Student: The target is a bacterial DUF503 domain-containing protein, and the site is a mostly helical surface with a few strand residues alongside.

Target sequence: MIVAMACITLHLPENRSLKGKRSVLKSLIEKIRHRYNAAIAEVDDHDLWQQAKLGLALVSNDSQLLDAMITKIIRYIEDQHVAQVVDSQVELWHW

Starting nanobody: EVQLLESGGGEVQPGGSLRLSCAASGFDFRFLAMSWYRQAPGKQREWVSTIMPFGVTEYAESVKGRFTISRDNAKNTLYLQMSSLRAEDTAVYYCAKAKHDSFSGVDNEDSYDYWGQGTLVTVKP

Computed backbone of the complex, before any changes:
């Protein structure tokens, strides 16, 4: 059993308020949960207008699949054109 | 425009080492699987190794334990560290870029849409 964990740092260059950030992130997180069945939440930088950190977890028995799924999620985020992925830290845990 | 430029090939004695590099441009290198292939004279091109965007690797059985694939996303560069080289490793080595993030087809040539011109590795008899 393999668990993939990712911390994804987002830049929101056109956002001008915390209320705007929360709305964008809520919508984005809900779409990712439904589309990819991923455990995902904002985990840091809550007070920043133009930066957010998302925590992500996935489980599989296939490490190539997990790498591919994280890649698809990051591409999906960028394709929504509301945020830019500026950092991603990924670890895979084998049990 | 996608470009893949291999370098680092040359002549080496049996048991020697070489490091191949592939400089990539024209696409977002961070999010694509990258592979090394090789073609010996008179043989079909064969898969050597793949590295996934976040570092998951696979190797052909013939090179496991001797070759190490790696990537440096800051430099848009793919590497192949070859050690314990043998005469049967003599080939032109190619860098290949995946079409999409393909996790089930890493050793299938149809998963790749761009190839470098190759770098020749010669292991002396």
């Amino acid at each position: 059993m393999i668990v993939a964990m990712a911390c994804i740092t987002l830049h929101l260059p056109e956002n001008r308020s915390l209320k705007g950030k929360r709305s964008v992130l809520k919508s984005l997180i809900e779409k990712i949960r439904h589309r990819y069945n991923a455990a995902i939440a904002e985990v840091d930088d809550h007070d920043l207008w133009q930066q957010a950190k998302l925590g992500l977890a996935l489980v599989s028995n296939d490490s190539q699949l997990l790498d591919a799924m994280i890649t698809k999620i990051i591409r999906y985020i960028e394709d929504q054109h509301v945020a830019q992925v500026v950092d991603s830290q990924v670890e895979l845990w084998h049990w | 425009e996608v470009q893949l430029l291999e370098s680092g090939g040359g002549e080496v004695q049996p048991g020697g080492s070489l490091r191949l590099s592939c400089a990539a441009s024209g696409f977002d290198f961070r999010f694509l699987a990258m592979s090394w292939y090789r073609q010996a004279p008179g043989k079909q091109r064969e898969w050597v190794s793949t590295i996934m965007p976040f570092g998951v690797t696979e190797y052909a059985e013939s090179v496991k334990g001797r070759f190490t694939i790696s990537r440096d996303n800051a430099k848009n560069t793919l590497y192949l560290q070859m050690s314990s080289l043998r005469a049967e490793d003599t080939a032109v080595y190619y860098c290949a870029k995946a079409k999409h993030d393909s996790f089930s087809g890493v050793d299938n040539e149809d998963s790749y849409d761009y190839w470098g011109q190759g770098t020749l590795v010669t292991v002396k008899p």

How do they meet?

Tutor: All structures and binding outcomes here are computer predictions, not measurements. With each chain numbered sequentially, not by an antibody scheme, the site spans target Ser63 to Glu78, plus Ser88, Val90 and Leu92. All three binder CDR loops reach it.

Student: What happens with binder Met52 to Val, in CDR2?

Tutor: Met52 rests against target Asp67. The substitution is expected to hurt badly. No reliable pose emerges, perhaps because a short, branched side chain cannot fill methionine's space.

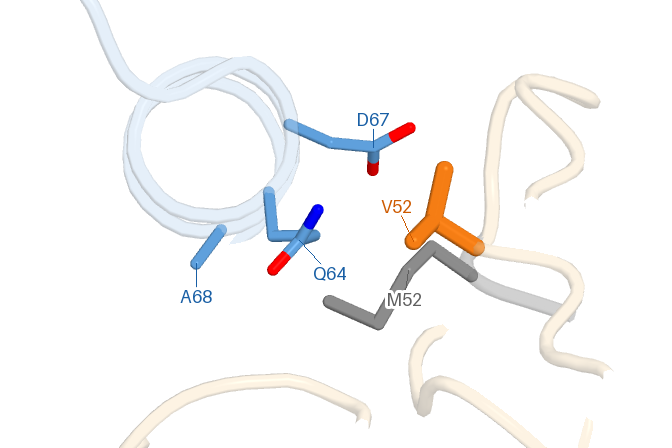
Met52 to Val near target Gln64, Asp67 and Ala68, with the old side chain gray, the new one orange and target residues blue. Dashes in these pictures mark polar contacts in a single prediction; the text follows the consensus of the predictions, so the two can differ.

Student: And its neighbor, Pro53 to Asn?

Tutor: Pro53 lies against target Thr71. This should hurt greatly, leaving the binder's placement uncertain. Proline's ring probably shapes the loop as well as making contact.

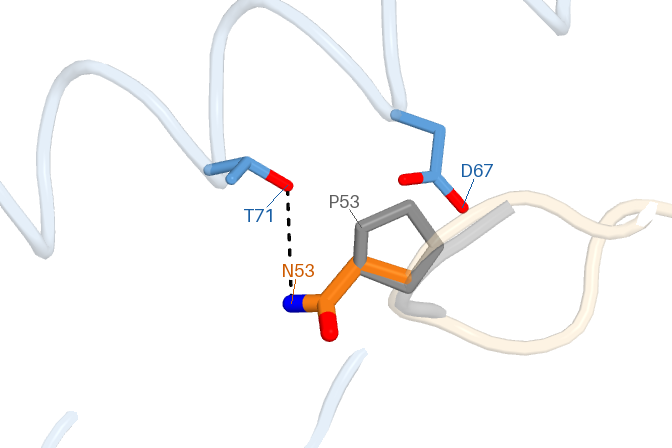
Pro53 to Asn, with target Asp67 and Thr71.

Student: What about Glu58 to Lys?

Tutor: Glu58, in CDR2, touches and hydrogen-bonds to target Gln64. Reversing its charge is expected to help greatly, and this candidate becomes the reference, the best so far, on which we build. Lysine keeps the hydrogen bond. In CDR3, Asp101 gains a salt bridge to target Arg75, while Phe103 gains contact with target Thr71 and a backbone hydrogen bond to Gln64. The benefit may come from that loop settling more closely.

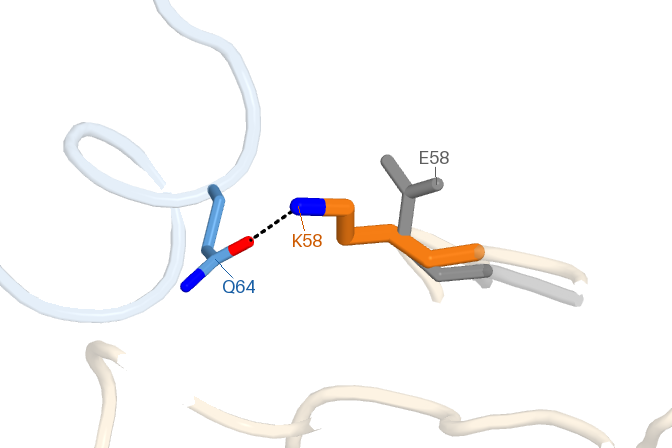
Glu58 to Lys, with target Gln64.

Student: With Lys58 in place, how does Met52 to Gly fare?

Tutor: Met52 now contacts target Gln64, Asp67 and Ala68. Glycine is expected to hurt severely. No dependable complex forms in the model, plausibly because removing the side chain leaves a hollow.

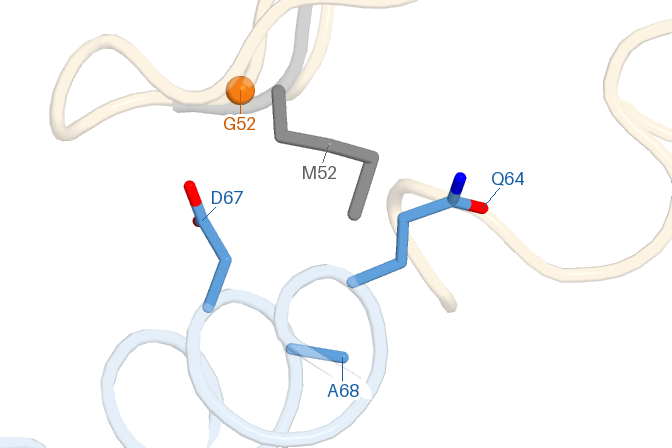
Met52 to Gly, with target Gln64, Asp67 and Ala68.

Student: And Pro53 to Asn on this reference?

Tutor: Proline still meets target Thr71, and replacing it is again expected to hurt badly. The pose is unresolved, so Lys58 apparently cannot compensate.

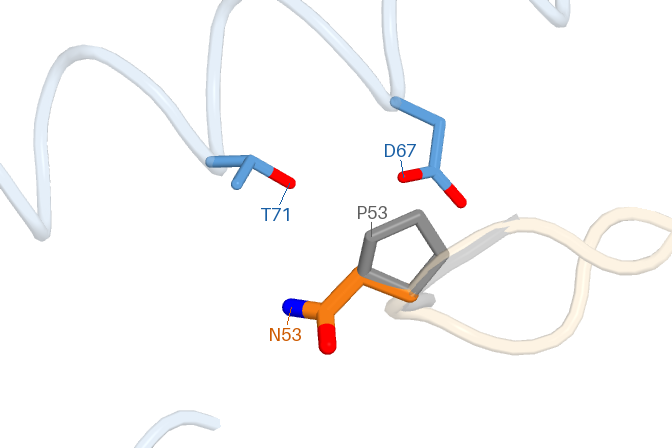
Pro53 to Asn beside target Asp67 and Thr71.

Student: What does Met52 to Phe do?

Tutor: Methionine spans target Gln64, Asp67 and Ala68. Phenylalanine is expected to hurt a great deal. It keeps the first two contacts but misses Ala68, and binder Phe103 loses target Lys72 and Arg75. A rigid ring may fit poorly where a flexible chain adapts.

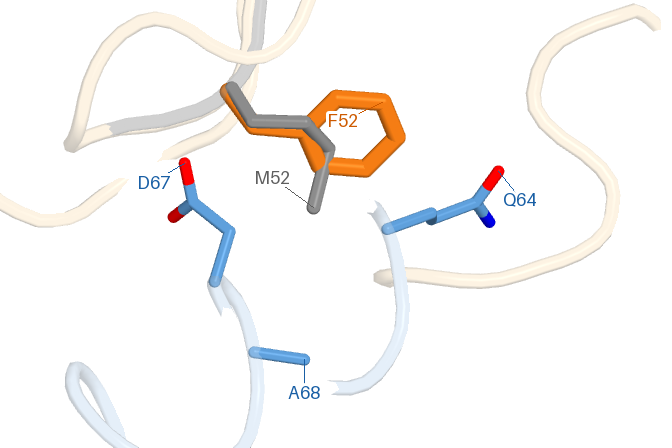
Met52 to Phe, with target Gln64, Asp67 and Ala68.

Student: How about Phe31 to Tyr, in CDR1?

Tutor: Phe31 touches target Thr71, Ile74 and Arg75, with a backbone hydrogen bond to Arg75. Predicted binding is about the same, so the reference stays. Tyrosine retains only Ile74 and that bond, while binder Lys58 gains packing against target Gln64, possibly offsetting the losses.

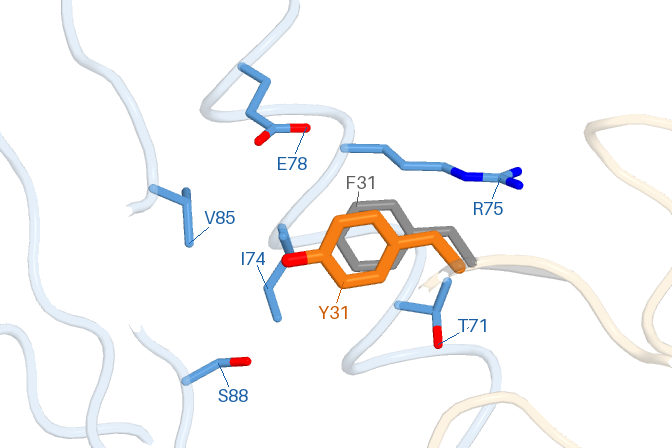
Phe31 to Tyr, with target Thr71, Ile74, Arg75 and Glu78.

Student: And Asp101 to Trp?

Tutor: Asp101 forms the salt bridge with target Arg75. Tryptophan is expected to hurt heavily, with no trustworthy pose. Losing the charge pair and adding bulk could both contribute.

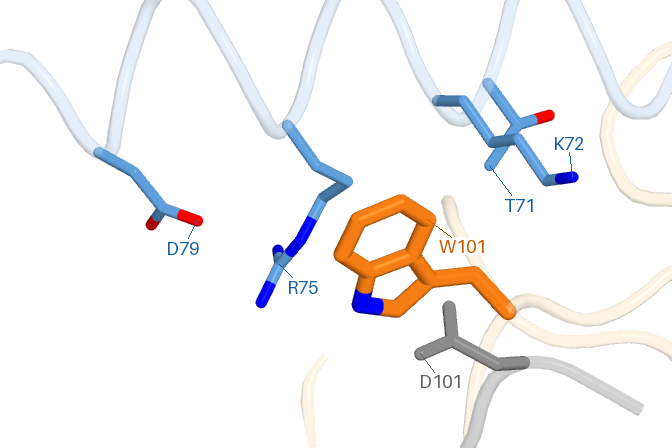
Asp101 to Trp, with target Thr71, Lys72, Arg75 and Asp79.

Student: What of Phe103 to Tyr?

Tutor: Phe103 lies across target Ala68, Thr71, Lys72 and Arg75, with a backbone hydrogen bond to Gln64. The added hydroxyl is expected to hurt. That bond survives, but the ring shifts to target Gln64, Leu65 and Ala68, perhaps to avoid burying a polar group. Although binder Asp101 gains contact with target Lys72, binder Phe31 and Lys58 lose their hydrogen bonds, and binder His100 stops packing against target Arg75.

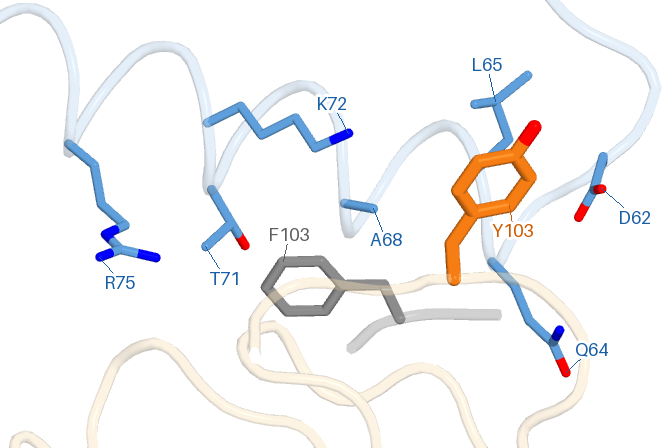
Phe103 to Tyr, with target Gln64, Leu65, Ala68, Thr71, Lys72 and Arg75.

Student: How does Asp101 to Tyr compare with the reference?

Tutor: It replaces the acidic partner of target Arg75 and is expected to hurt greatly. The binder cannot be placed with confidence. As with tryptophan, a neutral aromatic seems a poor substitute for a small, charged group.

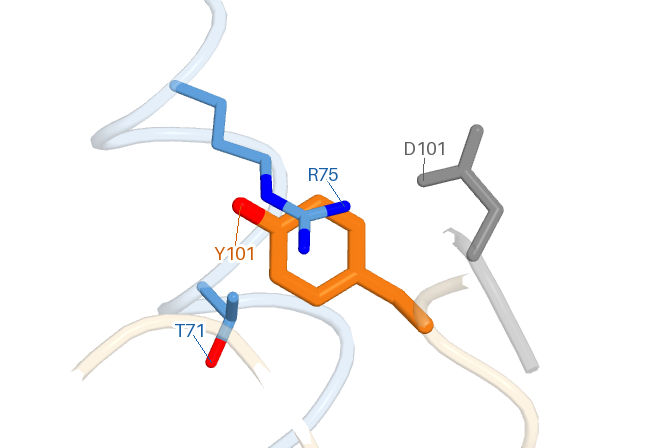
Asp101 to Tyr, overlaid on the reference pose, with target Thr71 and Arg75.

Student: And Met52 to Asn?

Tutor: Here methionine's contacts are still target Gln64, Asp67 and Ala68. Asparagine is expected to hurt severely and yields no convincing pose. It is probably too short and polar to reproduce that packing.

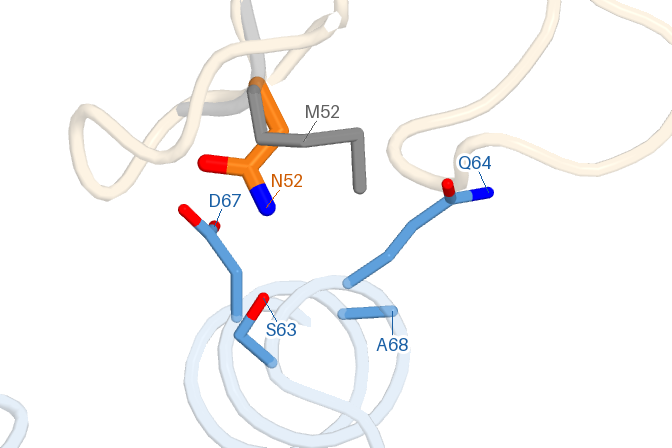
Met52 to Asn, overlaid on the reference pose, with target Ser63, Gln64, Asp67 and Ala68.

Student: What about Phe31 to Leu?

Tutor: The ring sits against target Thr71, Ile74 and Arg75. Leucine is expected to help, making this candidate the reference. It packs against Thr71 and Ile74 and keeps the backbone hydrogen bond to Arg75. A smaller hydrophobic side chain may fit this patch more comfortably.

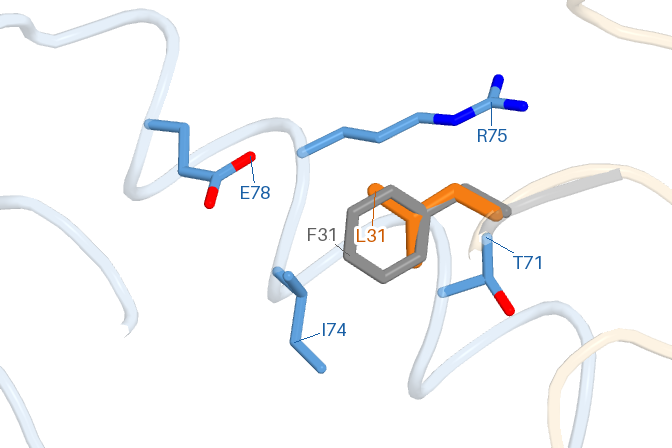
Phe31 to Leu, with target Thr71, Ile74, Arg75 and Glu78.

Student: Carrying Leu31 and Lys58, what does Pro53 to Trp do?

Tutor: It removes the proline beside target Thr71 and is expected to hurt badly. No clear binding arrangement remains. Since asparagine also fares poorly, proline's compact, constrained shape is probably what counts.

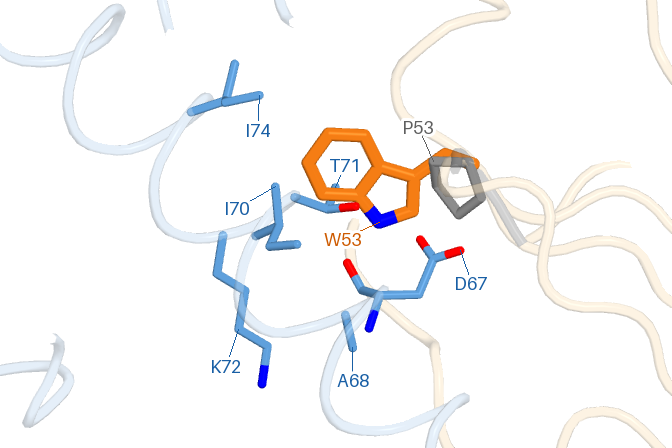
Pro53 to Trp, overlaid on the reference pose, with target Asp67, Ile70, Thr71 and Ile74.

Student: And Val106 to Ile, in CDR3?

Tutor: Val106 touches target Gln64. Little change is expected, and valine stays. Isoleucine makes the same contact, so its extra carbon seems to add nothing.

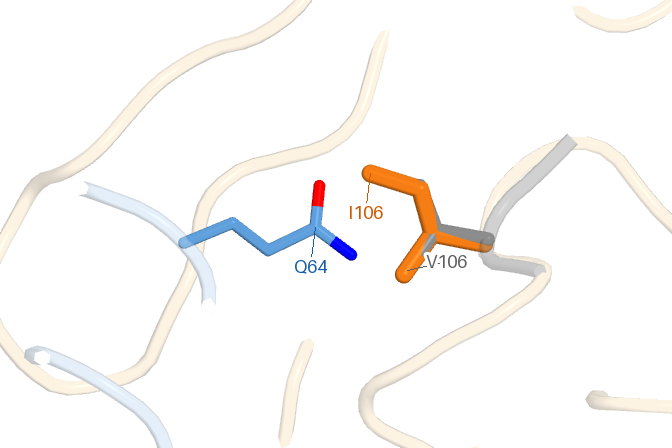
Val106 to Ile, with target Gln64.

Student: How about Ser102 to Val?

Tutor: Ser102, also in CDR3, has no persistent target contact. The substitution is expected neither to help nor to hurt, and is not kept. Valine finds no steady partner either, which may explain the tolerance, although binder Met52 loses touch with target Ala68.

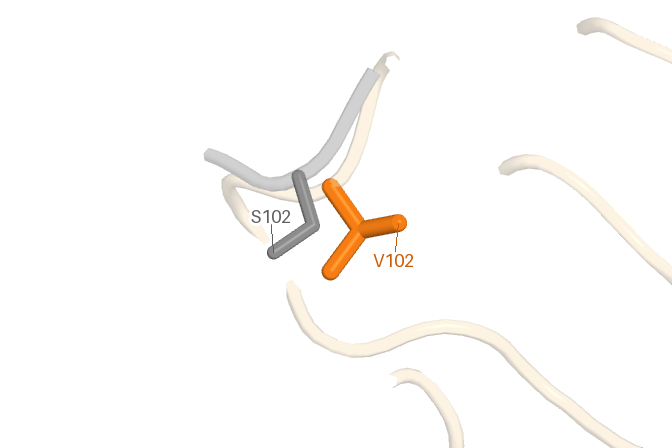
Ser102 to Val, with no target residue close enough to draw.

Student: What happens with Leu32 to Pro?

Tutor: Leu32, in CDR1, only grazes target Arg75. Proline is expected to hurt greatly, and the pose becomes unreliable. So faint a contact hardly explains that; proline may distort the loop by restricting the backbone and removing its amide hydrogen.

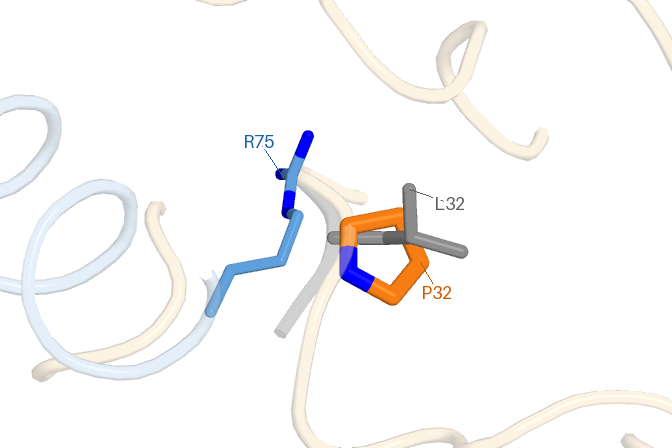
Leu32 to Pro, with target Arg75.

Student: And Leu31 to His?

Tutor: Leu31 covers target Thr71 and Ile74, with its backbone hydrogen bond to Arg75. Histidine is expected to hurt. It keeps Thr71 and the bond but trades Ile74 for packing against Arg75. Phenylalanine, tyrosine and leucine all reach Ile74, suggesting that this hydrophobic contact matters.

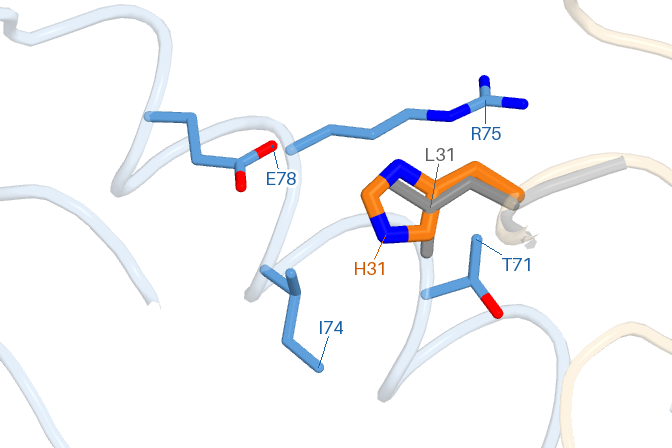
Leu31 to His, with target Thr71, Ile74, Arg75 and Glu78.

Student: What about Ala33 to Val?

Tutor: Ala33, in CDR1, makes no lasting contact with the target. Valine is expected to help, so this candidate becomes the reference. It has no steady target partner either, so contacts do not explain the gain. It might support the neighboring loops from within.

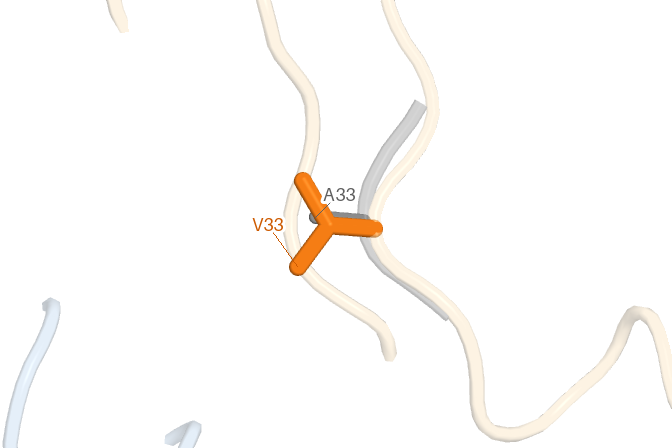
Ala33 to Val, with no target residue near enough to show.

Student: Which candidate comes out best overall?

Tutor: The one combining Glu58 to Lys, Phe31 to Leu and Ala33 to Val. Its predicted binding is far better than the starting nanobody's, and its interface is modelled with confidence.

Final sequence: EVQLLESGGGEVQPGGSLRLSCAASGFDFRLLVMSWYRQAPGKQREWVSTIMPFGVTKYAESVKGRFTISRDNAKNTLYLQMSSLRAEDTAVYYCAKAKHDSFSGVDNEDSYDYWGQGTLVTVKP

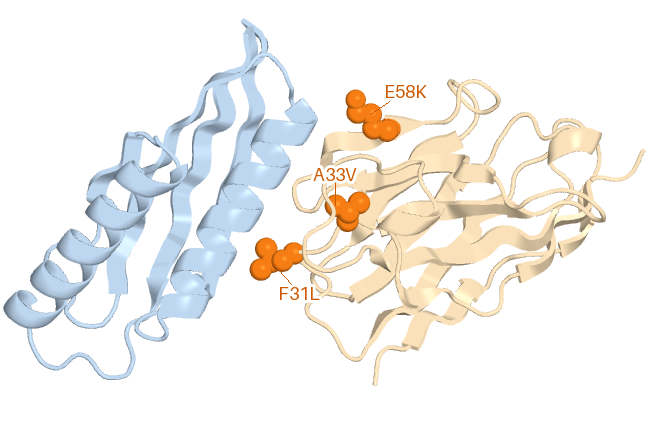
The final complex, with the target pale blue, the binder pale orange and side chains that differ from the start as orange spheres.

Student: So what does this target want from a binder?

Tutor: In CDR2, the predictions favor flexible, hydrophobic Met52 against target Gln64, Asp67 and Ala68, Pro53 against target Thr71, and lysine over glutamate at 58, beside target Gln64. Binder Phe54, Gly55 and Val56 make backbone hydrogen bonds to target Asp67, and Phe54 also covers target Ile70, Thr71, Ile74 and Val90. Those three positions are never varied, so their preferences remain open.

In CDR1, they favor a medium-sized hydrophobic residue, Leu31, against target Thr71 and Ile74, and valine over alanine at 33. Binder Arg30, also unvaried, forms a salt bridge with target Glu78. In CDR3, they favor acidic Asp101 paired with target Arg75, which binder His100 also contacts, and the nonpolar ring of Phe103 along the helix.

Valine at binder position 102, isoleucine at 106 and tyrosine in place of Phe31 appear tolerated without benefit. The predictions argue against shortening Met52 or making it aromatic, replacing Pro53, putting aromatics at 101, adding a hydroxyl to Phe103, and placing histidine at 31 or proline at 32.